Substitutions in a minibinder against a rosid S-protein homolog

The target was an S-protein homolog from rosids: MSPITKTHLLVLAFAIAISPIWCSPSSNSEVFPEFTNWHVYVVNGLNDNQTMSVHCKSKDNDLGIQNLPQGANTTWSFRTNFVHSTLFWCYISKAKAHAALKVFWQDIYLFQKCNWKNCIYTAKDDGVYIKDFPNDCDVFAKKWEDGWR

The starting design was a minibinder of 92 residues: MEAEKKLLKELGEYAEKNFSGKEKEFFFPMYDRTKAAYNDPAVRQLYREAYEKEKEDVEAANEDQGQDFKAETPEEVMRKTLRRLQDLVEKN

Modelled complex:
Amino acid sequence: MSPITKTHLLVLAFAIAISPIWCSPSSNSEVFPEFTNWHVYVVNGLNDNQTMSVHCKSKDNDLGIQNLPQGANTTWSFRTNFVHSTLFWCYISKAKAHAALKVFWQDIYLFQKCNWKNCIYTAKDDGVYIKDFPNDCDVFAKKWEDGWR
Amino acid sequence: MEAEKKLLKELGEYAEKNFSGKEKEFFFPMYDRTKAAYNDPAVRQLYREAYEKEKEDVEAANEDQGQDFKAETPEEVMRKTLRRLQDLVEKN
Repeated sequence: MSPITKTHLLVLAFAIAISPIWCSPSSNSEVFPEFTNWHVYVVNGLNDNQTMSVHCKSKDNDLGIQNLPQGANTTWSFRTNFVHSTLFWCYISKAKAHAALKVFWQDIYLFQKCNWKNCIYTAKDDGVYIKDFPNDCDVFAKKWEDGWR
Repeated sequence: MEAEKKLLKELGEYAEKNFSGKEKEFFFPMYDRTKAAYNDPAVRQLYREAYEKEKEDVEAANEDQGQDFKAETPEEVMRKTLRRLQDLVEKN
């Protein structure tokens, strides 16, 4: 007359819902996630149809001399991570002036200005500027030095 | 290092309570890296390795251009990043 007594005993046993919480071993390789691809741009923002020469390098790569008409740019891409970062430096020249500067290095203020992806340098008549993406403005980076080097 | 660890704890607590989701996405990746560096010698060794690489690159740049570029030490990088985190909190 009561065919369900075995089933009722099993049902009464399940009041417990336990989230699985497991201790996992930590991995030091996950402390510094890899950076993604970076892009650097050097833009001729000079007035009066001035041409600009740009020569950028790293320790292992010579990117060659680029002669940029007004409004043109040169650009390249690379990957880094925290330990395998690379320095890029450029020599920029216009009539009777030059600027030698780092354009990519391991610096938190640089990375934030570039919004972790795009470092945009613009040469203007009064100096070289970098775009600050968070603030949506150009920030002075390097003055022109007199003479050609 | 004890004063810097205490400051980091206070900055992280403030940011957790008071920052928006976008502000947290900007703050916490940098915060976590900095906290690890102050608290873990293995992480400080990674900062040392990055510094030795940057010294080689800076030396090549200076040789190429006759410049006087400098590589920042691990301690300088850690202080600079901590200062940045502090500035972000004070701006809010």

All structures and outcomes described here came from computation, and none was measured in an experiment.

The site had a central stretch of strands carrying target K57, W89, Y91 and A100 to K102. It also took in loops bearing target F32, F82, V83 and L87, and a helix bearing target I108, Y109 and Q112. Binder helix 3 ran across the loops and strands, the loop after it reached target A100 to K102, and helices 2 and 4 met the target helix. Each variant was made from, and compared with, the best design so far, called the reference.

The first variant carried L46→I in binder helix 3, where leucine rested against target F32 and V83. The substitution was expected to make little difference, and the reference stood. Isoleucine kept target F32 and traded V83 for F82, apparently exchanging one hydrophobic contact for a comparable one.

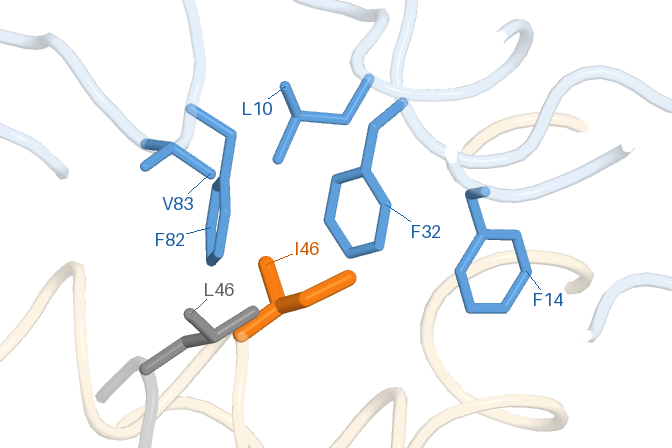
Binder L46→I near target F32, F82 and V83, with the old side chain in gray, the new one in orange and target residues in blue. The close-ups each come from a single predicted structure, whose polar contacts are dashed; the description keeps to bonds found in a majority of the models.

In helix 4, R84→F replaced an arginine that lay against target Y109 and hydrogen-bonded to Q112. This was expected to help, and the variant became the reference. Phenylalanine contacted target I108, Y109 and Q112, with a backbone hydrogen bond to Y109. As the pose shifted, binder F26 moved from target Q112 to W116 and binder D87 hydrogen-bonded to target Y109, while binder K53 and D57 lost their bonds to the target backbone. An aromatic ring probably suited this largely nonpolar patch better than a flexible, charged side chain.

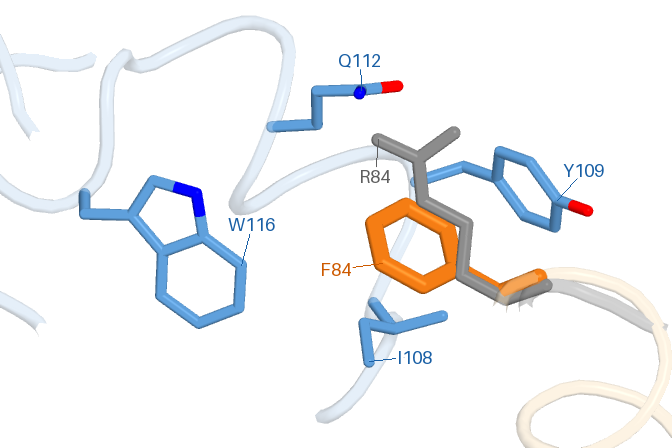
Binder R84→F with target I108, Y109, Q112 and W116, the old binder laid onto the new pose.

D64→E lengthened a helix 3 aspartate that nestled against target K57 and W89, forming a salt bridge with the lysine and a hydrogen bond with the tryptophan. Its backbone also bonded to target R149. The change was expected to hurt greatly. Glutamate kept the salt bridge but lost target W89 and R149, suggesting that the extra methylene put the carboxylate out of position to serve lysine and tryptophan together.

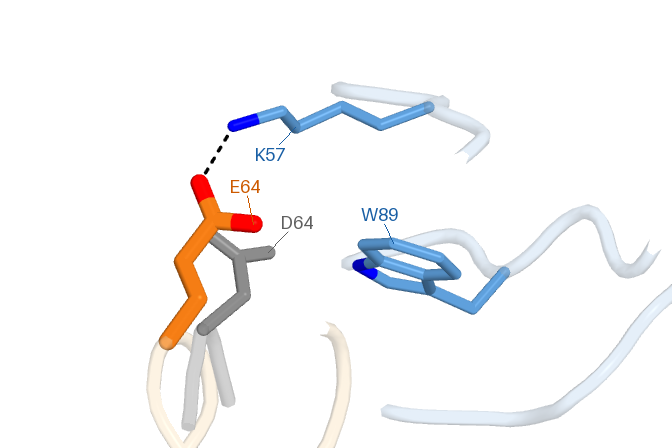
Binder D64→E beside target K57 and W89.

D64→K reversed the charge of the same partner of target K57 and W89. It was expected to hurt severely, and the binder could no longer be placed reliably on the target. No new contacts could be read, but repulsion from target K57 in place of a salt bridge was a plausible cause.

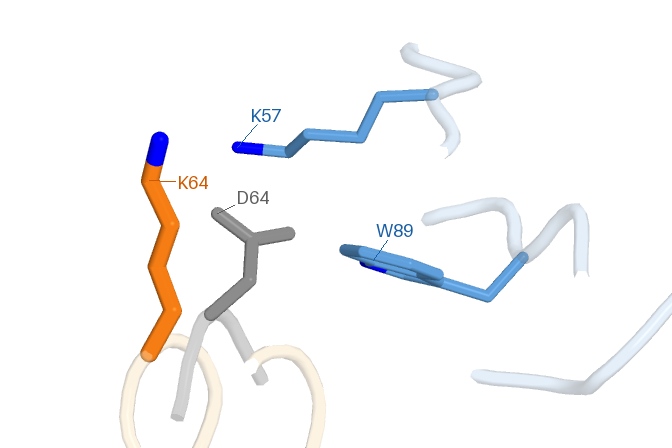
Binder D64→K with target K57 and W89.

A50→L enlarged a helix 3 alanine that touched target V83. This variant was expected to hurt binding badly. Leucine still met target V83, but the binder adopted a different pose, perhaps because the original arrangement had room for only a small side chain.

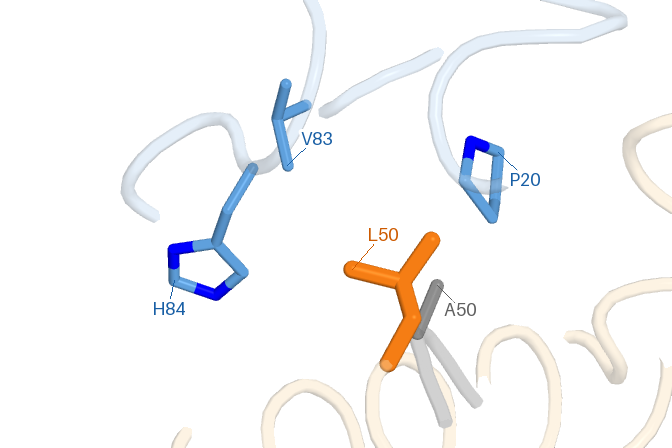
Binder A50→L near target P20, V83 and H84.

F84→I exchanged the ring lying against target I108, Y109 and Q112 for a branched aliphatic group. The expectation was that it would hurt greatly. Isoleucine retained target I108 and Y109 but lost Q112 and the backbone hydrogen bond. Binder F26 and D87 also let go of target W116 and Y109, respectively. Hydrophobicity alone seemed insufficient without the reach and shape of the ring.

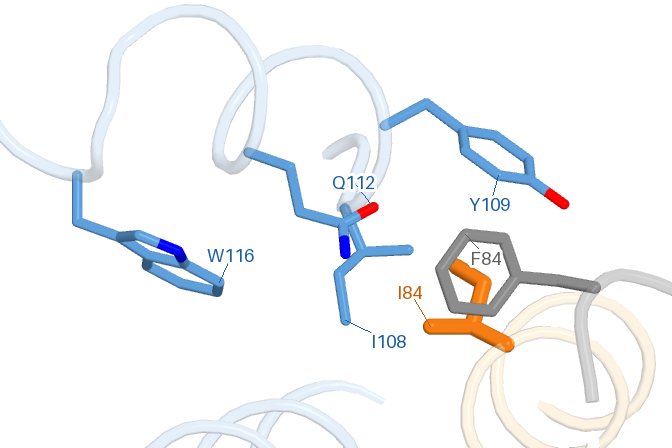
Binder F84→I among target I108, Y109, Q112 and W116.

F84→P put proline in place of the same ring on target I108, Y109 and Q112, and was likewise expected to hurt severely. Proline only grazed target I108 and Q112. Binder K53 and D57 regained their bonds to the target backbone, but this probably could not offset the missing ring, and proline may also have distorted helix 4.

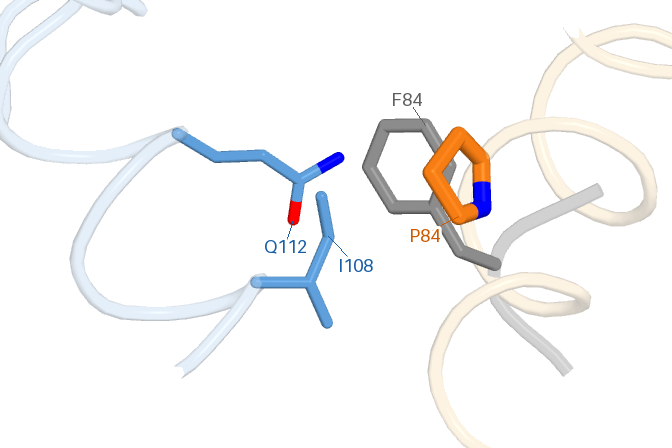
Binder F84→P with target I108 and Q112, the old binder superimposed on the new pose.

F27→L/D64→T altered a helix 2 residue with no lasting target contact, together with the aspartate that held target K57 and W89. The pair was expected to hurt greatly. Leucine reached target V11 and F14, whereas threonine merely brushed target K57 and W89, without the salt bridge or hydrogen bond. The other results at binder position 64 made threonine the likelier cause, although neither substitution was tested alone.

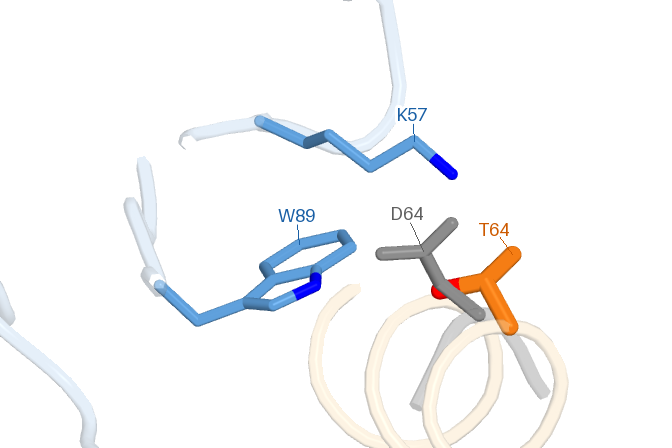
Binder D64→T beside target K57 and W89.

D57→A trimmed a binder helix 3 aspartate that leaned on target L87. Removing the carboxylate was expected to hurt badly. Alanine still touched target L87, but the pose shifted: helix 2 gained contacts with target V11, F14 and I21, while binder F26, R33 and D87 lost target W116, F32 and Y109, respectively. The local contacts did not explain so large an effect.

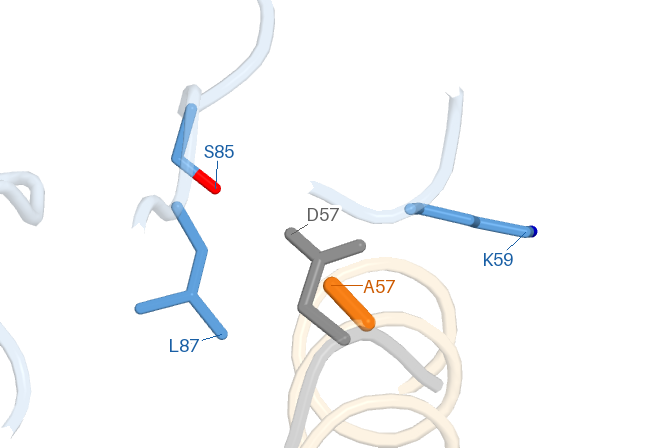
Binder D57→A near target K59, S85 and L87.

P29→S/M30→I changed neighbors in helix 2, where proline skimmed target F32 and methionine lay against target W116. Together they were expected to help, and both joined F84 in the reference. Serine made no persistent contact, and isoleucine settled against target I108. Binder L46 gained target V83, and binder K53 and D57 again hydrogen-bonded to the backbone of target S85 and L87. Removing proline may have relaxed the helix, or isoleucine may have fitted better, but the two effects could not be separated.

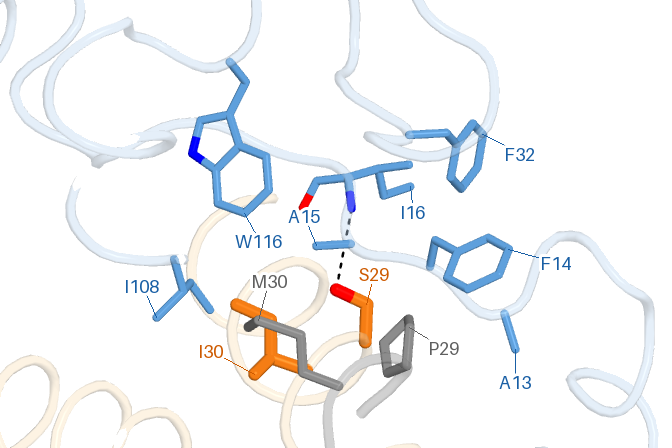
Binder P29→S/M30→I with target residues including F32, I108 and W116.

D64→E was then made in this new reference, where aspartate still linked target K57 and W89. Once more it was expected to hurt greatly. Glutamate again preserved the salt bridge and lost the tryptophan, strengthening the inference that length mattered here as well as charge.

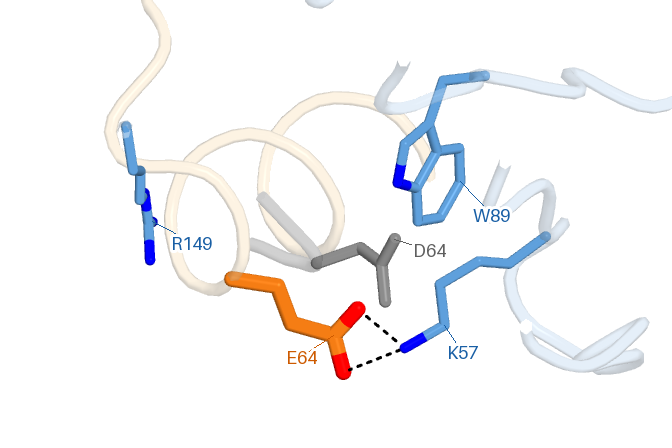
Binder D64→E with target K57, W89 and R149.

F28→H/F84→L replaced two binder phenylalanines, the first without a stable target contact and the second against target I108, Y109 and Q112. The combination was expected to hurt severely. Histidine found no steady partner. Leucine kept target I108, Y109 and the backbone hydrogen bond but lost Q112, and binder F26 left target W116. The resemblance to F84→I pointed to the missing ring at position 84, though histidine could have contributed.

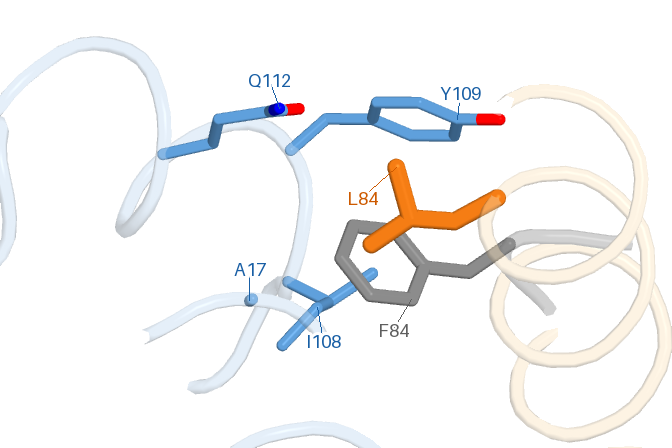
Binder F84→L near target I108, Y109 and Q112.

F28→Y added a hydroxyl to the helix 2 ring that had no regular partner on the target. It was expected neither to help nor to hurt, and was not kept. Tyrosine formed no lasting contact either, which probably explained the tolerance.

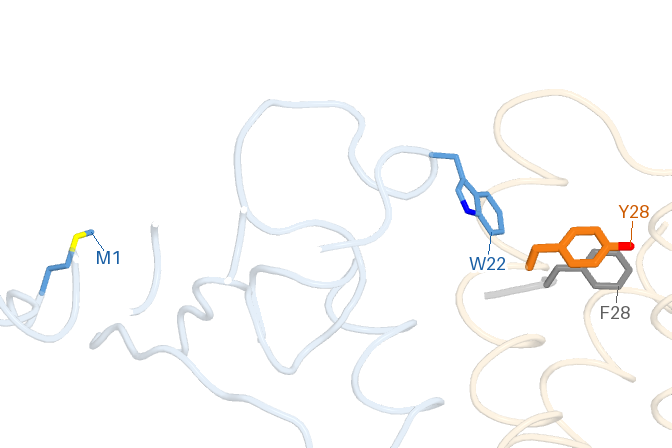
Binder F28→Y with target M1 and W22.

In helix 3, E49→L/A61→L replaced a glutamate that grazed target V83 and an alanine that sat against target W89. Little change was expected, and the reference stayed. Binder L49 remained at the fringe of target V83, while binder L61 spread across target L87, W89 and K102. Losses elsewhere, including the hydrogen bond from binder D57 to target L87, may have canceled the gains.

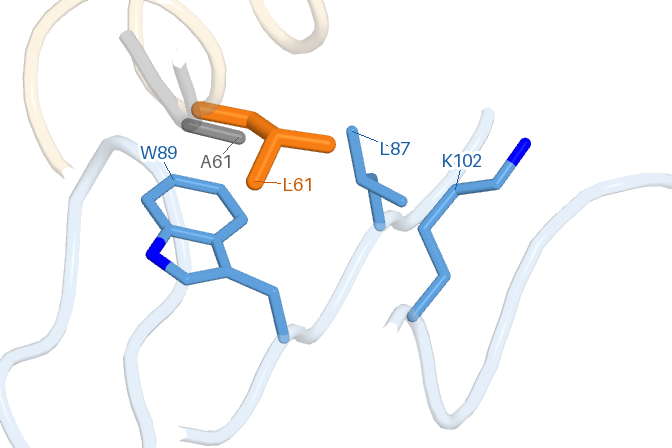
Binder A61→L, from the paired variant, with target L87, W89 and K102.

A61→L was also made alone, at the alanine facing target W89. It too was expected to leave binding about the same, and was not carried forward. Leucine again reached target L87, W89 and K102, but binder D57 lost its hydrogen bond, and binder Q67 and F69 lost target A100 and L101, respectively. The larger side chain seemed to gain contact at its neighbors' expense.

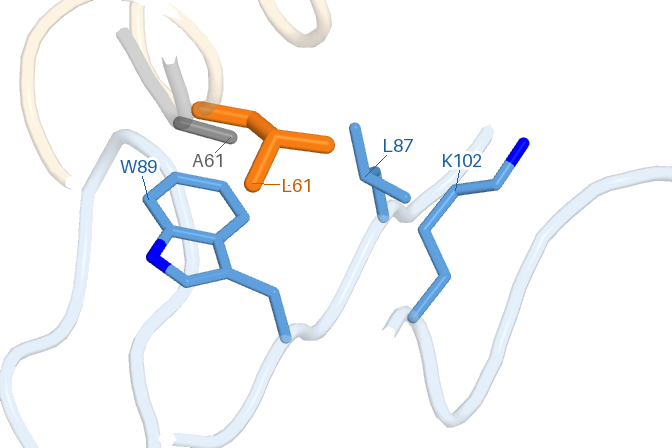
Binder A61→L alone, with target L87, W89 and K102.

E25→K reversed a charge in helix 2 at a position with no sustained target contact. No appreciable effect was expected, so glutamate was retained. Lysine did not engage the target either, suggesting that charge mattered little there.

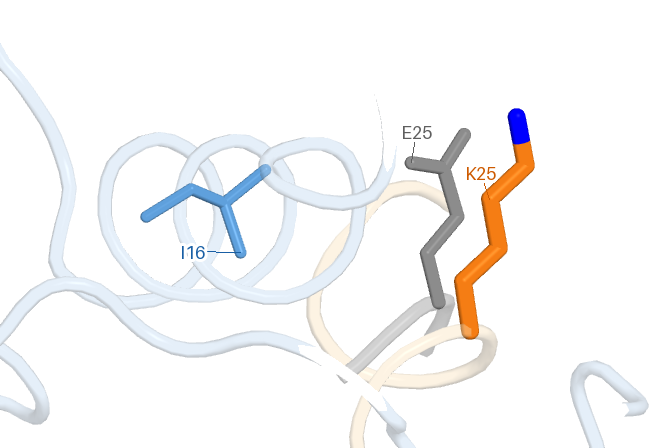
Binder E25→K with target I16.

F28→I/D57→F changed a binder ring lacking steady target contact and the aspartate that touched target L87 and hydrogen-bonded to its backbone. This pair was expected to hurt greatly. Isoleucine stayed unengaged, while phenylalanine covered target K59, S85, T86 and L87 but lacked the hydrogen bond. Binder K53 also lost its bond to target S85, and binder E56 its salt bridge to target K59. Broader packing probably could not replace these polar contacts, although a cost from F28→I was not excluded.

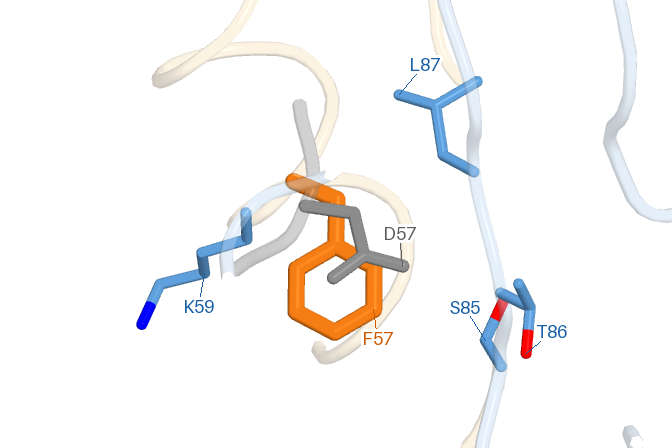
Binder D57→F among target K59, S85, T86 and L87.

F69→Y modified a ring in the binder loop after helix 3, where it rested on target L101 and K102. The substitution was expected to help, and the variant became the reference. Tyrosine kept the same partners, while binder Q65 exchanged target Y91 for A100 and hydrogen-bonded to the backbone of target C90. The hydroxyl showed no bond of its own to the target, so the benefit may have been indirect.

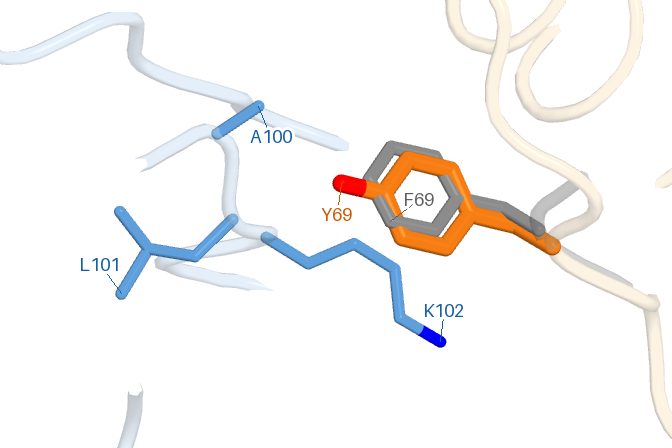
Binder F69→Y beside target A100, L101 and K102.

The best design overall carried P29→S/M30→I/F69→Y/R84→F, which together were expected to help greatly relative to the start, and its interface was predicted with confidence. Its sequence was: MEAEKKLLKELGEYAEKNFSGKEKEFFFSIYDRTKAAYNDPAVRQLYREAYEKEKEDVEAANEDQGQDYKAETPEEVMRKTLRFLQDLVEKN

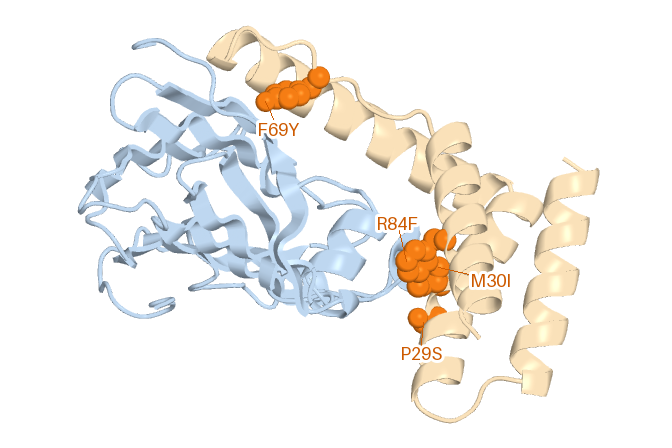
The whole final complex, with the target in pale blue, the binder in pale orange and side chains that differ from the start as orange spheres.

The predictions favored a binder with precise polar contacts along helix 3 and nonpolar packing on the target helix. They called for aspartate at binder position 64, engaging both target K57 and W89, and aspartate at binder position 57, beside target L87. Phenylalanine was preferred at binder position 84, against target I108, Y109 and Q112, and tyrosine at binder position 69, against target L101 and K102. Binder S29 and I30 were favored as a pair, with the isoleucine meeting target I108 and W116 in the final model.

The predictions argued against lengthening or reversing the charge of binder D64, removing either key carboxylate, replacing F84 with an aliphatic residue or proline, and enlarging A50 to leucine. Binder positions 25, 46, 49 and 61 tolerated the substitutions tried, as position 28 tolerated tyrosine, but none of these changes offered a predicted gain.